The target was a response regulator from Hymenobacteraceae.

Target sequence: MERIKCVLVVDDDHSANFITKKIISRVDCTEEVLVALNGAEALSILQERCVAGSTKPCPQLILLDVKMPVMDGFEFLRNYEMLALEESQKPVIIMLSTSTNPKDLQQAQEFHIGEFLNKPLRVSQLEQLLEKYFNLDPTSTLQESN

Starting binder: QRLSRTQKYQLLKHAIRRMRKLDYDKGDFDELEDYFDKLLDAFDEDNTEDFQEDFRKFEKKLDKIEAKRDRRRRHR

Computed backbone of the complex, before any changes:
């Protein structure tokens, strides 16, 4: 089974991060999981990893909380766009919110994100995202070898 | 009482906050992770009865770890 190299979880809630990391581990979809506690930390990670010459993989999937202190999810997206990452390095960004209201959905449409989902993220939802955006099937046993 | 998926999620977060405040050895942590895995299964299935039973077991384990640590601090 093929895996992506890096997932970045951006959420100020340590307990939510624990749950999300457990879900990611159960799907076994990535070699590395990074956690940022706000948008500013997430930007710092991208600025370190998503530049020419970096020896560490750029995040391929970002799970982004909407409401966070210091720099919230929408503020992160504005600053992320200014990084002007090359197409080959652009992550799939999934926004997560405790409730999906029309204003947040409308605001999210101003950015190039993959999806806007309700928290909490579930195993089945993560599997669907991986299949849709990375063409991965974590449960596939087709062409199994000894 | 029936619990919504959101209410179950809030209970999970609360239990984890409690777990993060405890100092425990690797053996206790591994055992808690095993209980938590079962709790996640019930959560993913949105099964309130299974979730409540598994949640009670998880909290009982936390209670035992907390009590063991408190005894050590008083008598050492």
């Amino acid at each position: 089974m093929e895996r992506i190299k890096c997932v970045l979880v951006v959420d100020d809630d340590h307990s939510a991060n624990f749950i999300t990391k457990k879900i990611i581990s159960r799907v076994d979809c990535t070699e590395e999981v990074l956690v940022a506690l706000n948008g500013a930390e997430a930007l710092s990670i991208l600025q370190e990893r998503c530049v020419a010459g970096s020896t560490k993989p750029c995040p391929q999937l970002i799970l982004l909380d909407v409401k966070m202190p210091v720099m919230d999810g929408f503020e992160f997206l504005r600053n992320y766009e200014m990084l002007a990452l090359e197409e080959s390095q652009k992550p799939v960004i999934i926004m997560l919110s405790t409730s999906t209201n029309p204003k947040d959905l409308q605001q999210a449409q101003e950015f190039h994100i993959g999806e806007f989902l309700n928290k909490p993220l579930r195993v089945s939802q993560l599997e669907q995202l991986l299949e849709k955006y990375f063409n991965l099937d974590p449960t596939s046993t087709l062409q199994e070898s000894n | 009482q029936r619990l919504s998926r959101t209410q179950k999620y809030q209970l999970l977060k609360h239990a984890i906050r409690r777990m993060r405040k405890l100092d425990y050895d690797k053996g206790d942590f591994d055992e808690l992770e095993d209980y938590f895995d079962k709790l996640l299964d019930a959560f993913d299935e949105d099964n309130t009865e299974d979730f409540q039973e598994d949640f009670r077991k998880f909290e009982k384990k936390l209670d035992k770890i907390e009590a063991k640590r408190d005894r050590r601090r008083r008598h050492r």

All structures and binding outcomes here were predicted by computer, and none was measured.

The first mutant combined R5L and R20L in the binder's first helix. R5 had rested against the similarly charged target R122, and R20 had hydrogen-bonded to target H14. Predicted affinity rose, and this became the running best. L5 lay against target P120 and R122, L20 only grazed target F18, and binder K13 lost a backbone hydrogen bond to target S15. Relief of charge repulsion was a plausible reason, though neither substitution was tested alone.

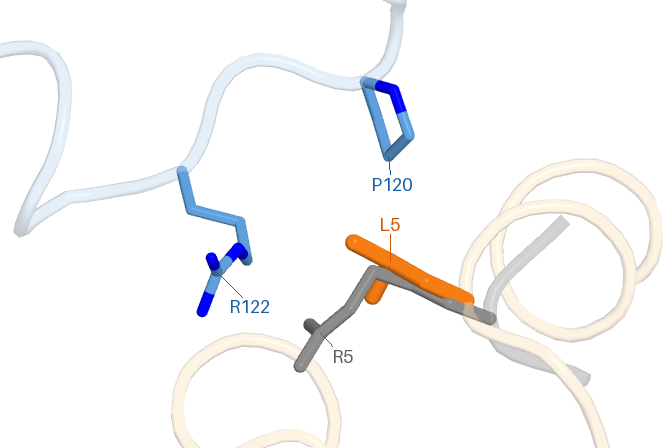
R5L beside target P120 and R122, with the old side chain in gray, the new one in orange and target residues in blue. Each close-up shows one of several predicted models, with close polar atoms joined by dashes; the discussion ignores those that don't recur across predictions.

Next came L5K, K13I and R17L, also in helix 1. L5 had touched target P120 and R122. K13 and R17 had both formed salt bridges with target D13, and K13 had also met target S15 and A16. The result was a large predicted loss. The binder could not be placed reliably, so its new contacts were unknown. Removing both partners of the target aspartate while returning a positive charge to position 5 may have spoiled the electrostatic match.

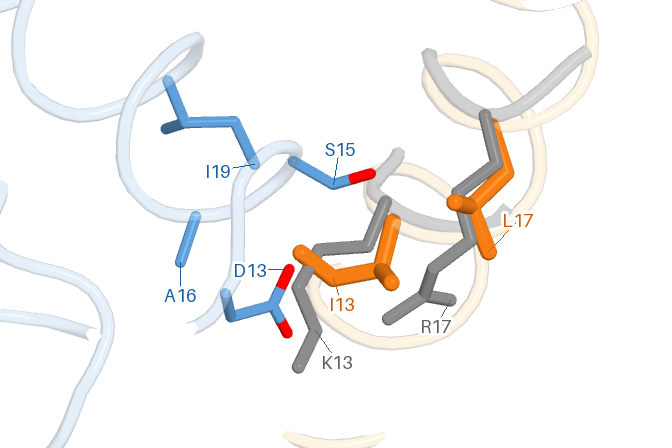
K13I and R17L, shown with target D13, S15, A16 and I19.

L5A, Y9P, L12A and K13M ran along one face of helix 1. L5 had contacted target P120 and R122, Y9 target I19, K119 and P120, and L12 target I19, while K13 had paired with target D13. Predicted affinity fell sharply, and no dependable bound arrangement emerged. Proline tends to disrupt helices, alanine offers little surface for packing and methionine cannot form a salt bridge, so several causes were possible.

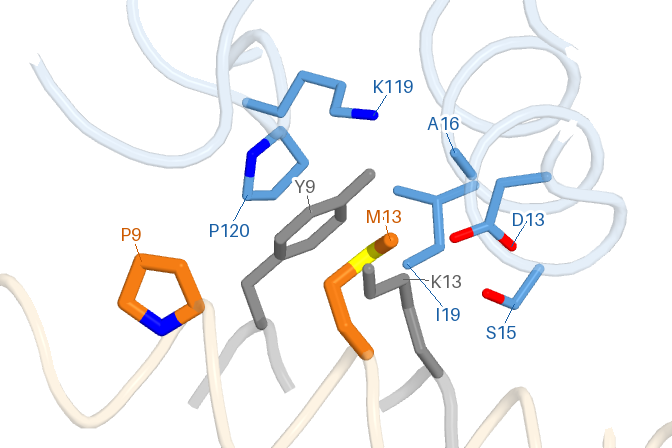
K13M and Y9P, shown with target D13, S15, A16, I19, K119 and P120.

Another mutant joined L12K to F36W and D41A in helix 2. L12 had leaned on target I19, F36 had lain against target F18 and K22, and D41 had made a salt bridge with target R26. It underperformed badly in silico. Its position on the target was uncertain, but a charge facing an isoleucine, a bulkier ring and a missing ion pair could each have contributed.

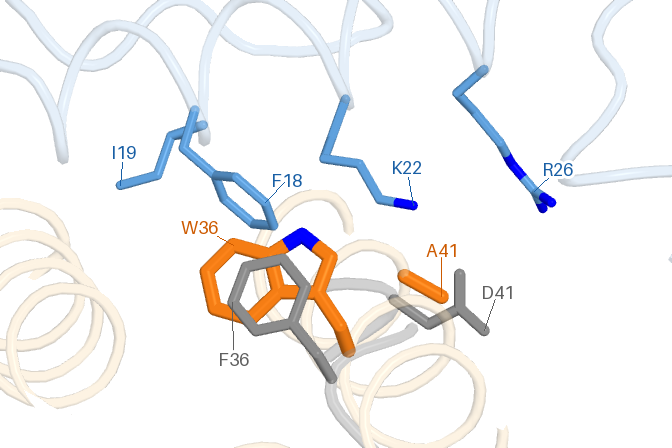
F36W and D41A, shown with target F18, I19, K22 and R26.

F36I and D44E in helix 2 were then tried with K64I in helix 3. F36 had touched target F18 and K22, D44 had paired with target R26 and touched V123, and K64 had made no lasting contact. The predicted effect was positive, and all three were carried forward. I36 still met target F18, I64 stayed off the interface, and binder R17 gained a hydrogen bond to target S15, although binder L5 left target P120. E44 now hydrogen-bonded to the backbone of target V123 and S124 and to the S124 side chain. Glutamate's extra methylene probably brought these groups within reach, but its share of the gain was not isolated.

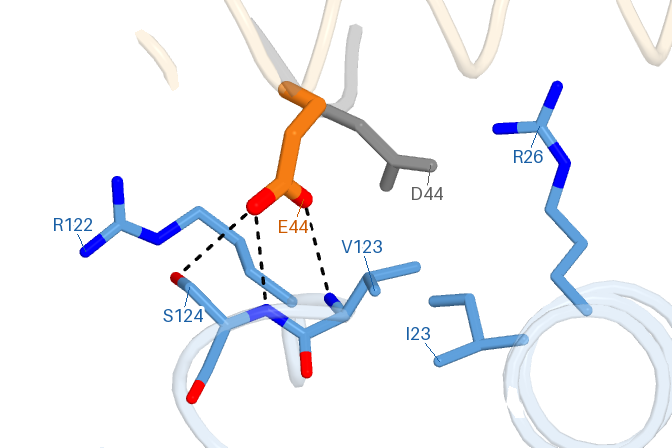
D44E among target I23, R26, R122, V123 and S124.

The new running best received Y9V, R17K, F43W and E44S. In helix 1, Y9 had spanned target I19, K119 and P120, and R17 had engaged target D13 and S15. In helix 2, F43 had covered target P120 and R122, and E44 had bonded to target V123 and S124. A steep predicted loss followed. V9 reached only target P120, K17 lost the salt bridge, and S44 made just a backbone hydrogen bond to target R122. Since W43 kept its partners, the three shortened side chains were the likelier causes.

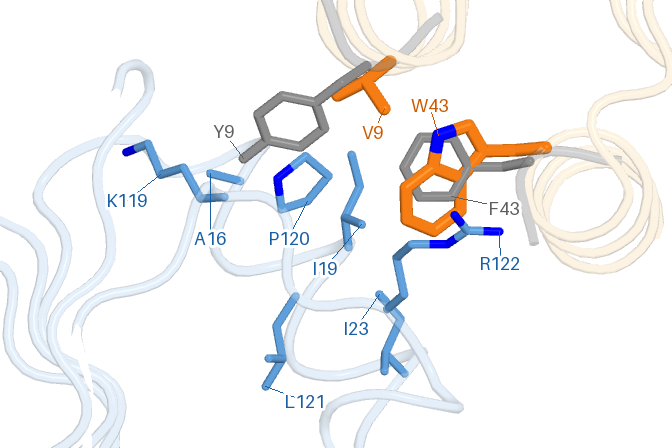
F43W and Y9V, shown with target A16, I19, I23 and K119 through R122.

R17M, L20I, E33G and E44Q came together. R17 and E33, the latter in helix 2, had formed salt bridges with target D13 and K22 respectively. L20 had touched target H14 and F18, and E44 had held target V123 and S124. The predicted effect was strongly negative. Both salt bridges vanished, I20 touched only target H14, and Q44 bonded to target R122 and V123 but not S124. The lost polar contacts, perhaps compounded by a helix-loosening glycine, offered an explanation.

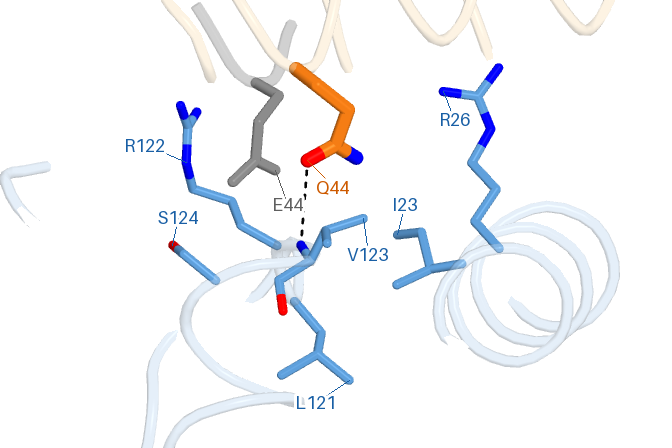
E44Q, shown with target I23, R26 and L121 through S124.

E33D, E45K and D46Q altered helix 2 and the following loop. Only E33 had had a steady partner, target K22. Predicted affinity was essentially unchanged, and the running best stayed. D33 preserved the salt bridge, while K45 and Q46 remained clear of the target, suggesting that either acid could serve at position 33.

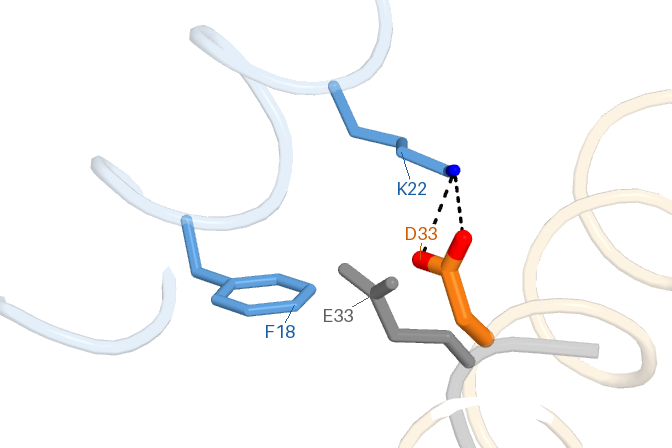
E33D beside target F18 and K22.

I16K, L20V and L40A changed three nonpolar residues. I16 had nestled against target S15, F18 and I19, L20 against target H14 and F18, and L40, in helix 2, against target K22 and R26. Predicted affinity dropped steeply. V20 and A40 no longer reached the target, K16 lost target I19, and binder M19 and E33 lost target F18 and K22 respectively. Shrinking two side chains and placing a charge in a hydrophobic patch probably undermined the central packing.

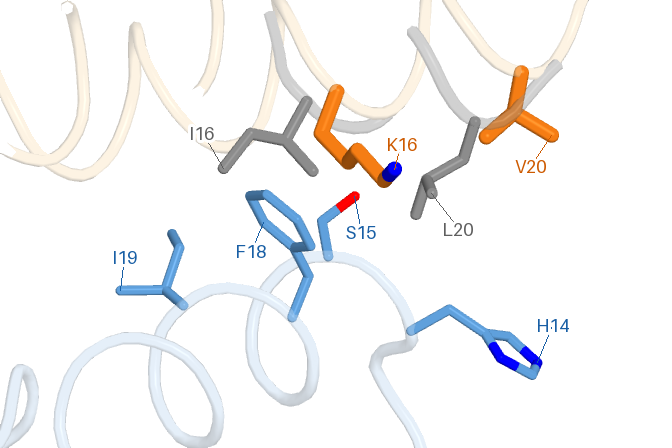
I16K and L20V, shown with target H14, S15, F18 and I19.

L12I and I16L exchanged isomers in helix 1, where both old residues had touched target I19 and I16 had also met target S15 and F18. This mutant underperformed the running best in silico. Both positions kept their partners, and binder F29 gained target F18, but binder R17 lost its bond to target S15 and binder L20 left target H14. The contacts gave no clear explanation, although side-chain branching may have mattered to the fit.

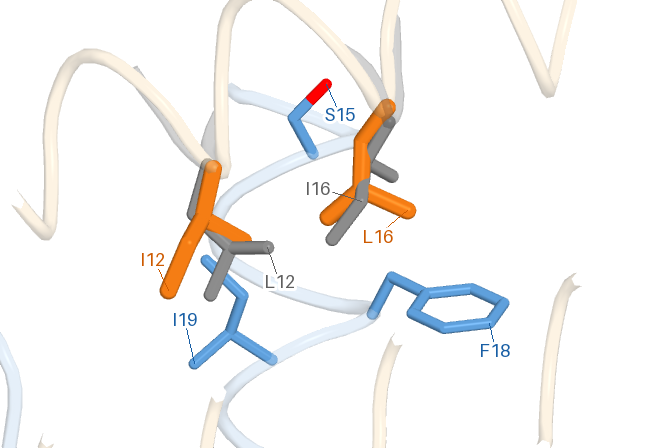
I16L and L12I, shown with target S15, F18 and I19.

L5W, E33W and F43W introduced three tryptophans. L5 had only brushed target R122, E33 had paired with target K22, and F43 had rested on target P120 and R122. The outcome was a predicted loss. W5 covered target P120 and R122, W33 traded the salt bridge for packing against target F18 and K22, and W43 kept only target P120. Binder R17 also lost its bond to target S15. The added aromatic surface apparently did not repay what it displaced.

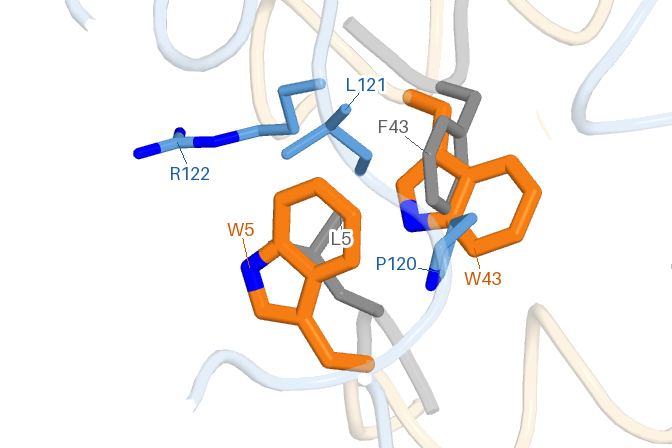
F43W and L5W beside target P120, L121 and R122.

The next set was K13R, R17K, E33M and E44L. K13 and R17 had shared target D13, E33 had paired with target K22, and E44 had bonded to target V123 and S124. Predicted affinity fell a long way. R13 kept its salt bridge, but K17 did not. M33 lay against target F18 and L44 against target R26. Nonpolar contacts seemed a poor exchange for the polar ones, particularly as leucine's side chain could not reproduce E44's hydrogen bonds.

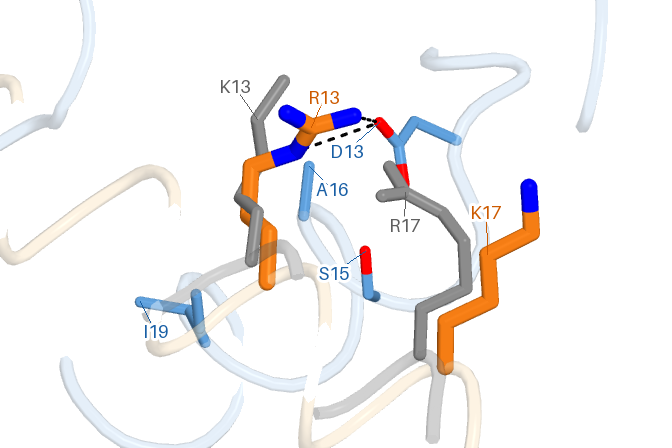
K13R and R17K, shown with target D13, S15, A16 and I19.

Y9T was combined with D37Q and F43M in helix 2. Y9 had touched target I19, K119 and P120, D37 had engaged target K22 and R26, and F43 had met target P120 and R122. In silico, the mutant underperformed by a wide margin. T9 retained only target P120, Q37 bonded to target R26 but lost the K22 salt bridge, and M43 found no steady partner. Like valine earlier, threonine may have been too short at position 9, though it was not the only suspect.

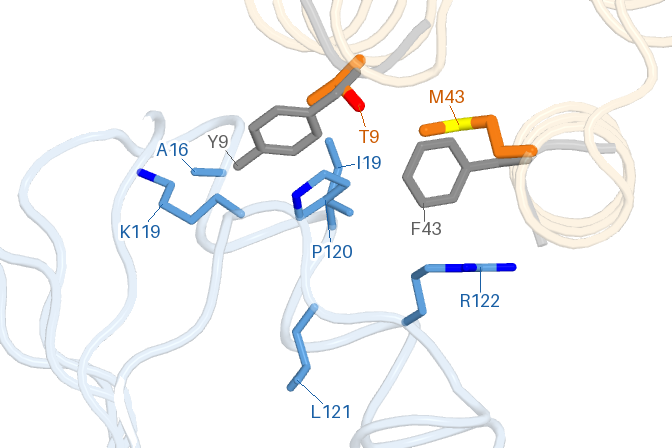
Y9T and F43M, shown with target A16, I19 and K119 through R122.

F43M and E33D each appeared again, now with F29Y in helix 2 and R76Q at the binder's C-terminus. F43 had contacted target P120 and R122, and E33 target K22, whereas F29 and R76 had lacked stable contacts. This produced a predicted gain and became the running best. M43 and binder L5 both settled on target P120, D33 kept the salt bridge, and Y29 skimmed target F18, while binder D37 lost its backbone bond to target R26. These small shifts did not clearly explain the gain, but position 43 evidently needed no aromatic ring.

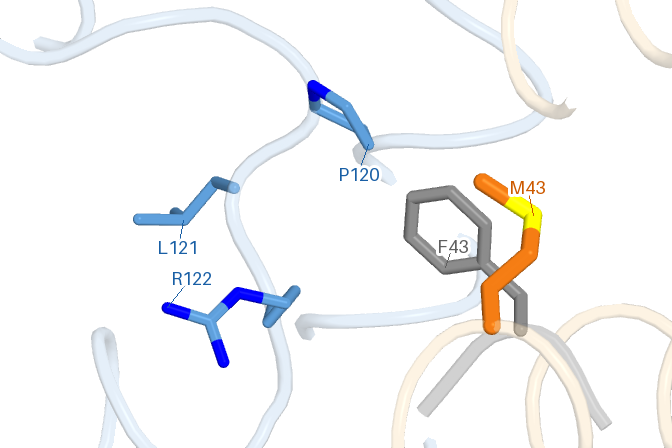
F43M beside target P120, L121 and R122.

Y29E and I36V followed. Y29 had been in marginal contact with target F18, and I36 had sat against target F18 and K22. The predicted effect was neutral, and neither was kept. V36 retained both partners and E29 had none, which suggested that valine sufficed at position 36 and that the tyrosine's light contact mattered little.

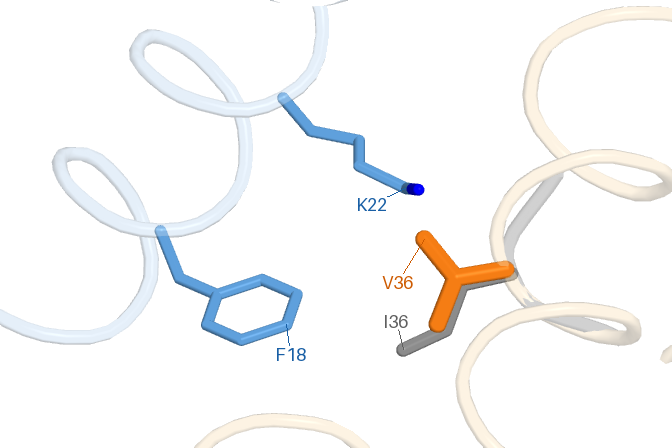
I36V beside target F18 and K22.

I36V was also tried with L5I, L40R and D41S. I36 had touched target F18 and K22, L5 target P120, and L40 target K22, I23 and R26, while D41 had paired with that same R26. Predicted affinity fell. I5 and V36 kept their contacts, but R40, while touching target I23, brought a positive charge near target R26. S41 made no contact, and binder D37 lost its salt bridge with target K22. A poorer charge match to this basic patch was the likely cause.

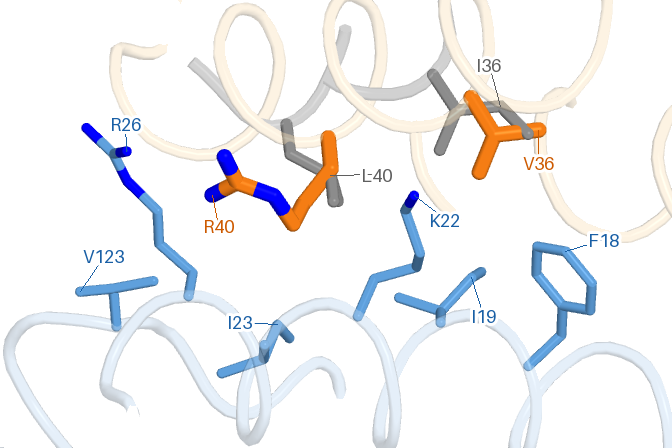
L40R and I36V, shown with target F18, I19, K22, I23, R26 and V123.

Another mutant carried R17A, L20R and Y29R. R17 had bonded to target D13 and S15, L20 had touched target H14 and F18, and Y29 had grazed target F18. Predicted affinity held about level, leaving the running best in place. A17 made a backbone hydrogen bond to target S15, R20 lay against target H14, and R29 had no partner. Binder K13 gained packing against target D13 and a backbone bond to target S15, perhaps compensating for the missing R17 salt bridge.

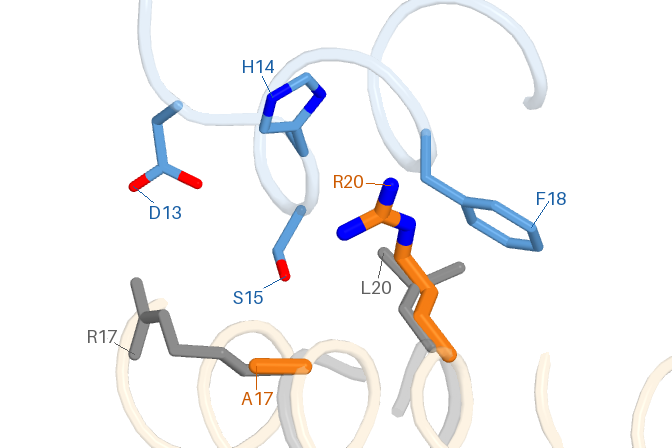
L20R and R17A, shown with target D13, H14, S15 and F18.

Y9L, D33Y and E44Y removed one tyrosine and added two. Y9 had spanned target I19, K119 and P120, D33 had paired with target K22, and E44 had bonded to target V123 and S124. The predicted loss was large. L9 missed target I19, and Y33 lay against target F18 and K22 without a salt bridge. Y44 moved to target P120 and R122, hydrogen-bonding to the proline's backbone. Reduced reach at position 9 and the loss of E44's bonds probably both contributed.

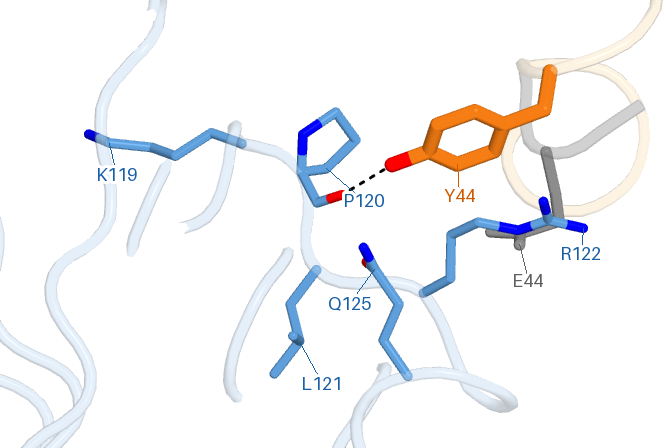
E44Y, with the old binder laid onto the new pose, beside target K119, P120, L121, R122 and Q125.

The best design overall carried R5L, R20L, F29Y, E33D, F36I, F43M, D44E, K64I and R76Q. It far outperformed the starting binder in silico, and its interface was predicted with confidence.

Final binder: QRLSLTQKYQLLKHAIRRMLKLDYDKGDYDELDDYIDKLLDAMEEDNTEDFQEDFRKFEKKLDIIEAKRDRRRRHQ

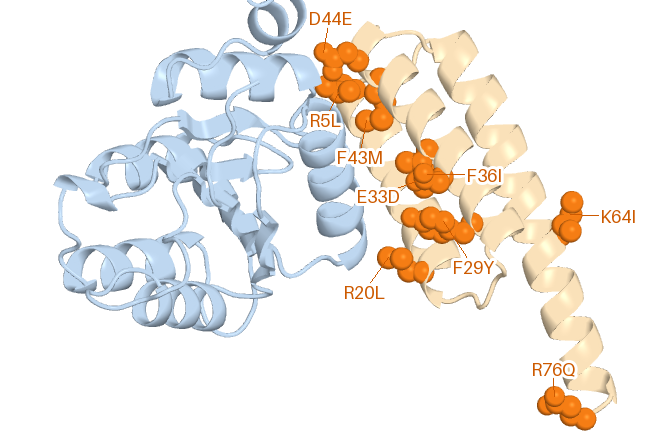
The whole final complex, with the target in pale blue, the binder in pale orange and side chains that differ from the start as orange spheres.

The predictions favored a nonpolar center, with binder L12, I16, M19 and I36 gathered on target F18 and I19, and with L5 and M43 on target P120. Tyrosine at binder position 9 linked these two patches, and every mutant that replaced it suffered a large predicted loss. Because substitutions always came in groups, these individual roles remained inferences.

Around that center, the predictions favored matched polar groups: binder K13 opposite target D13, acids at binder positions 33, 37 and 41 opposite target K22 and R26, and a leucine at position 40 packed against those basic residues. They also favored glutamate at binder position 44, hydrogen-bonded to target V123 and S124. Binder positions 17, 20 and 29 tolerated change in some combinations, as did valine for isoleucine at 36. They disfavored lysine at binder positions 12 or 16, proline within helix 1, a smaller residue at 9, added positive charge near target R26, and exchanging the interface's acids for bulky or nonpolar side chains.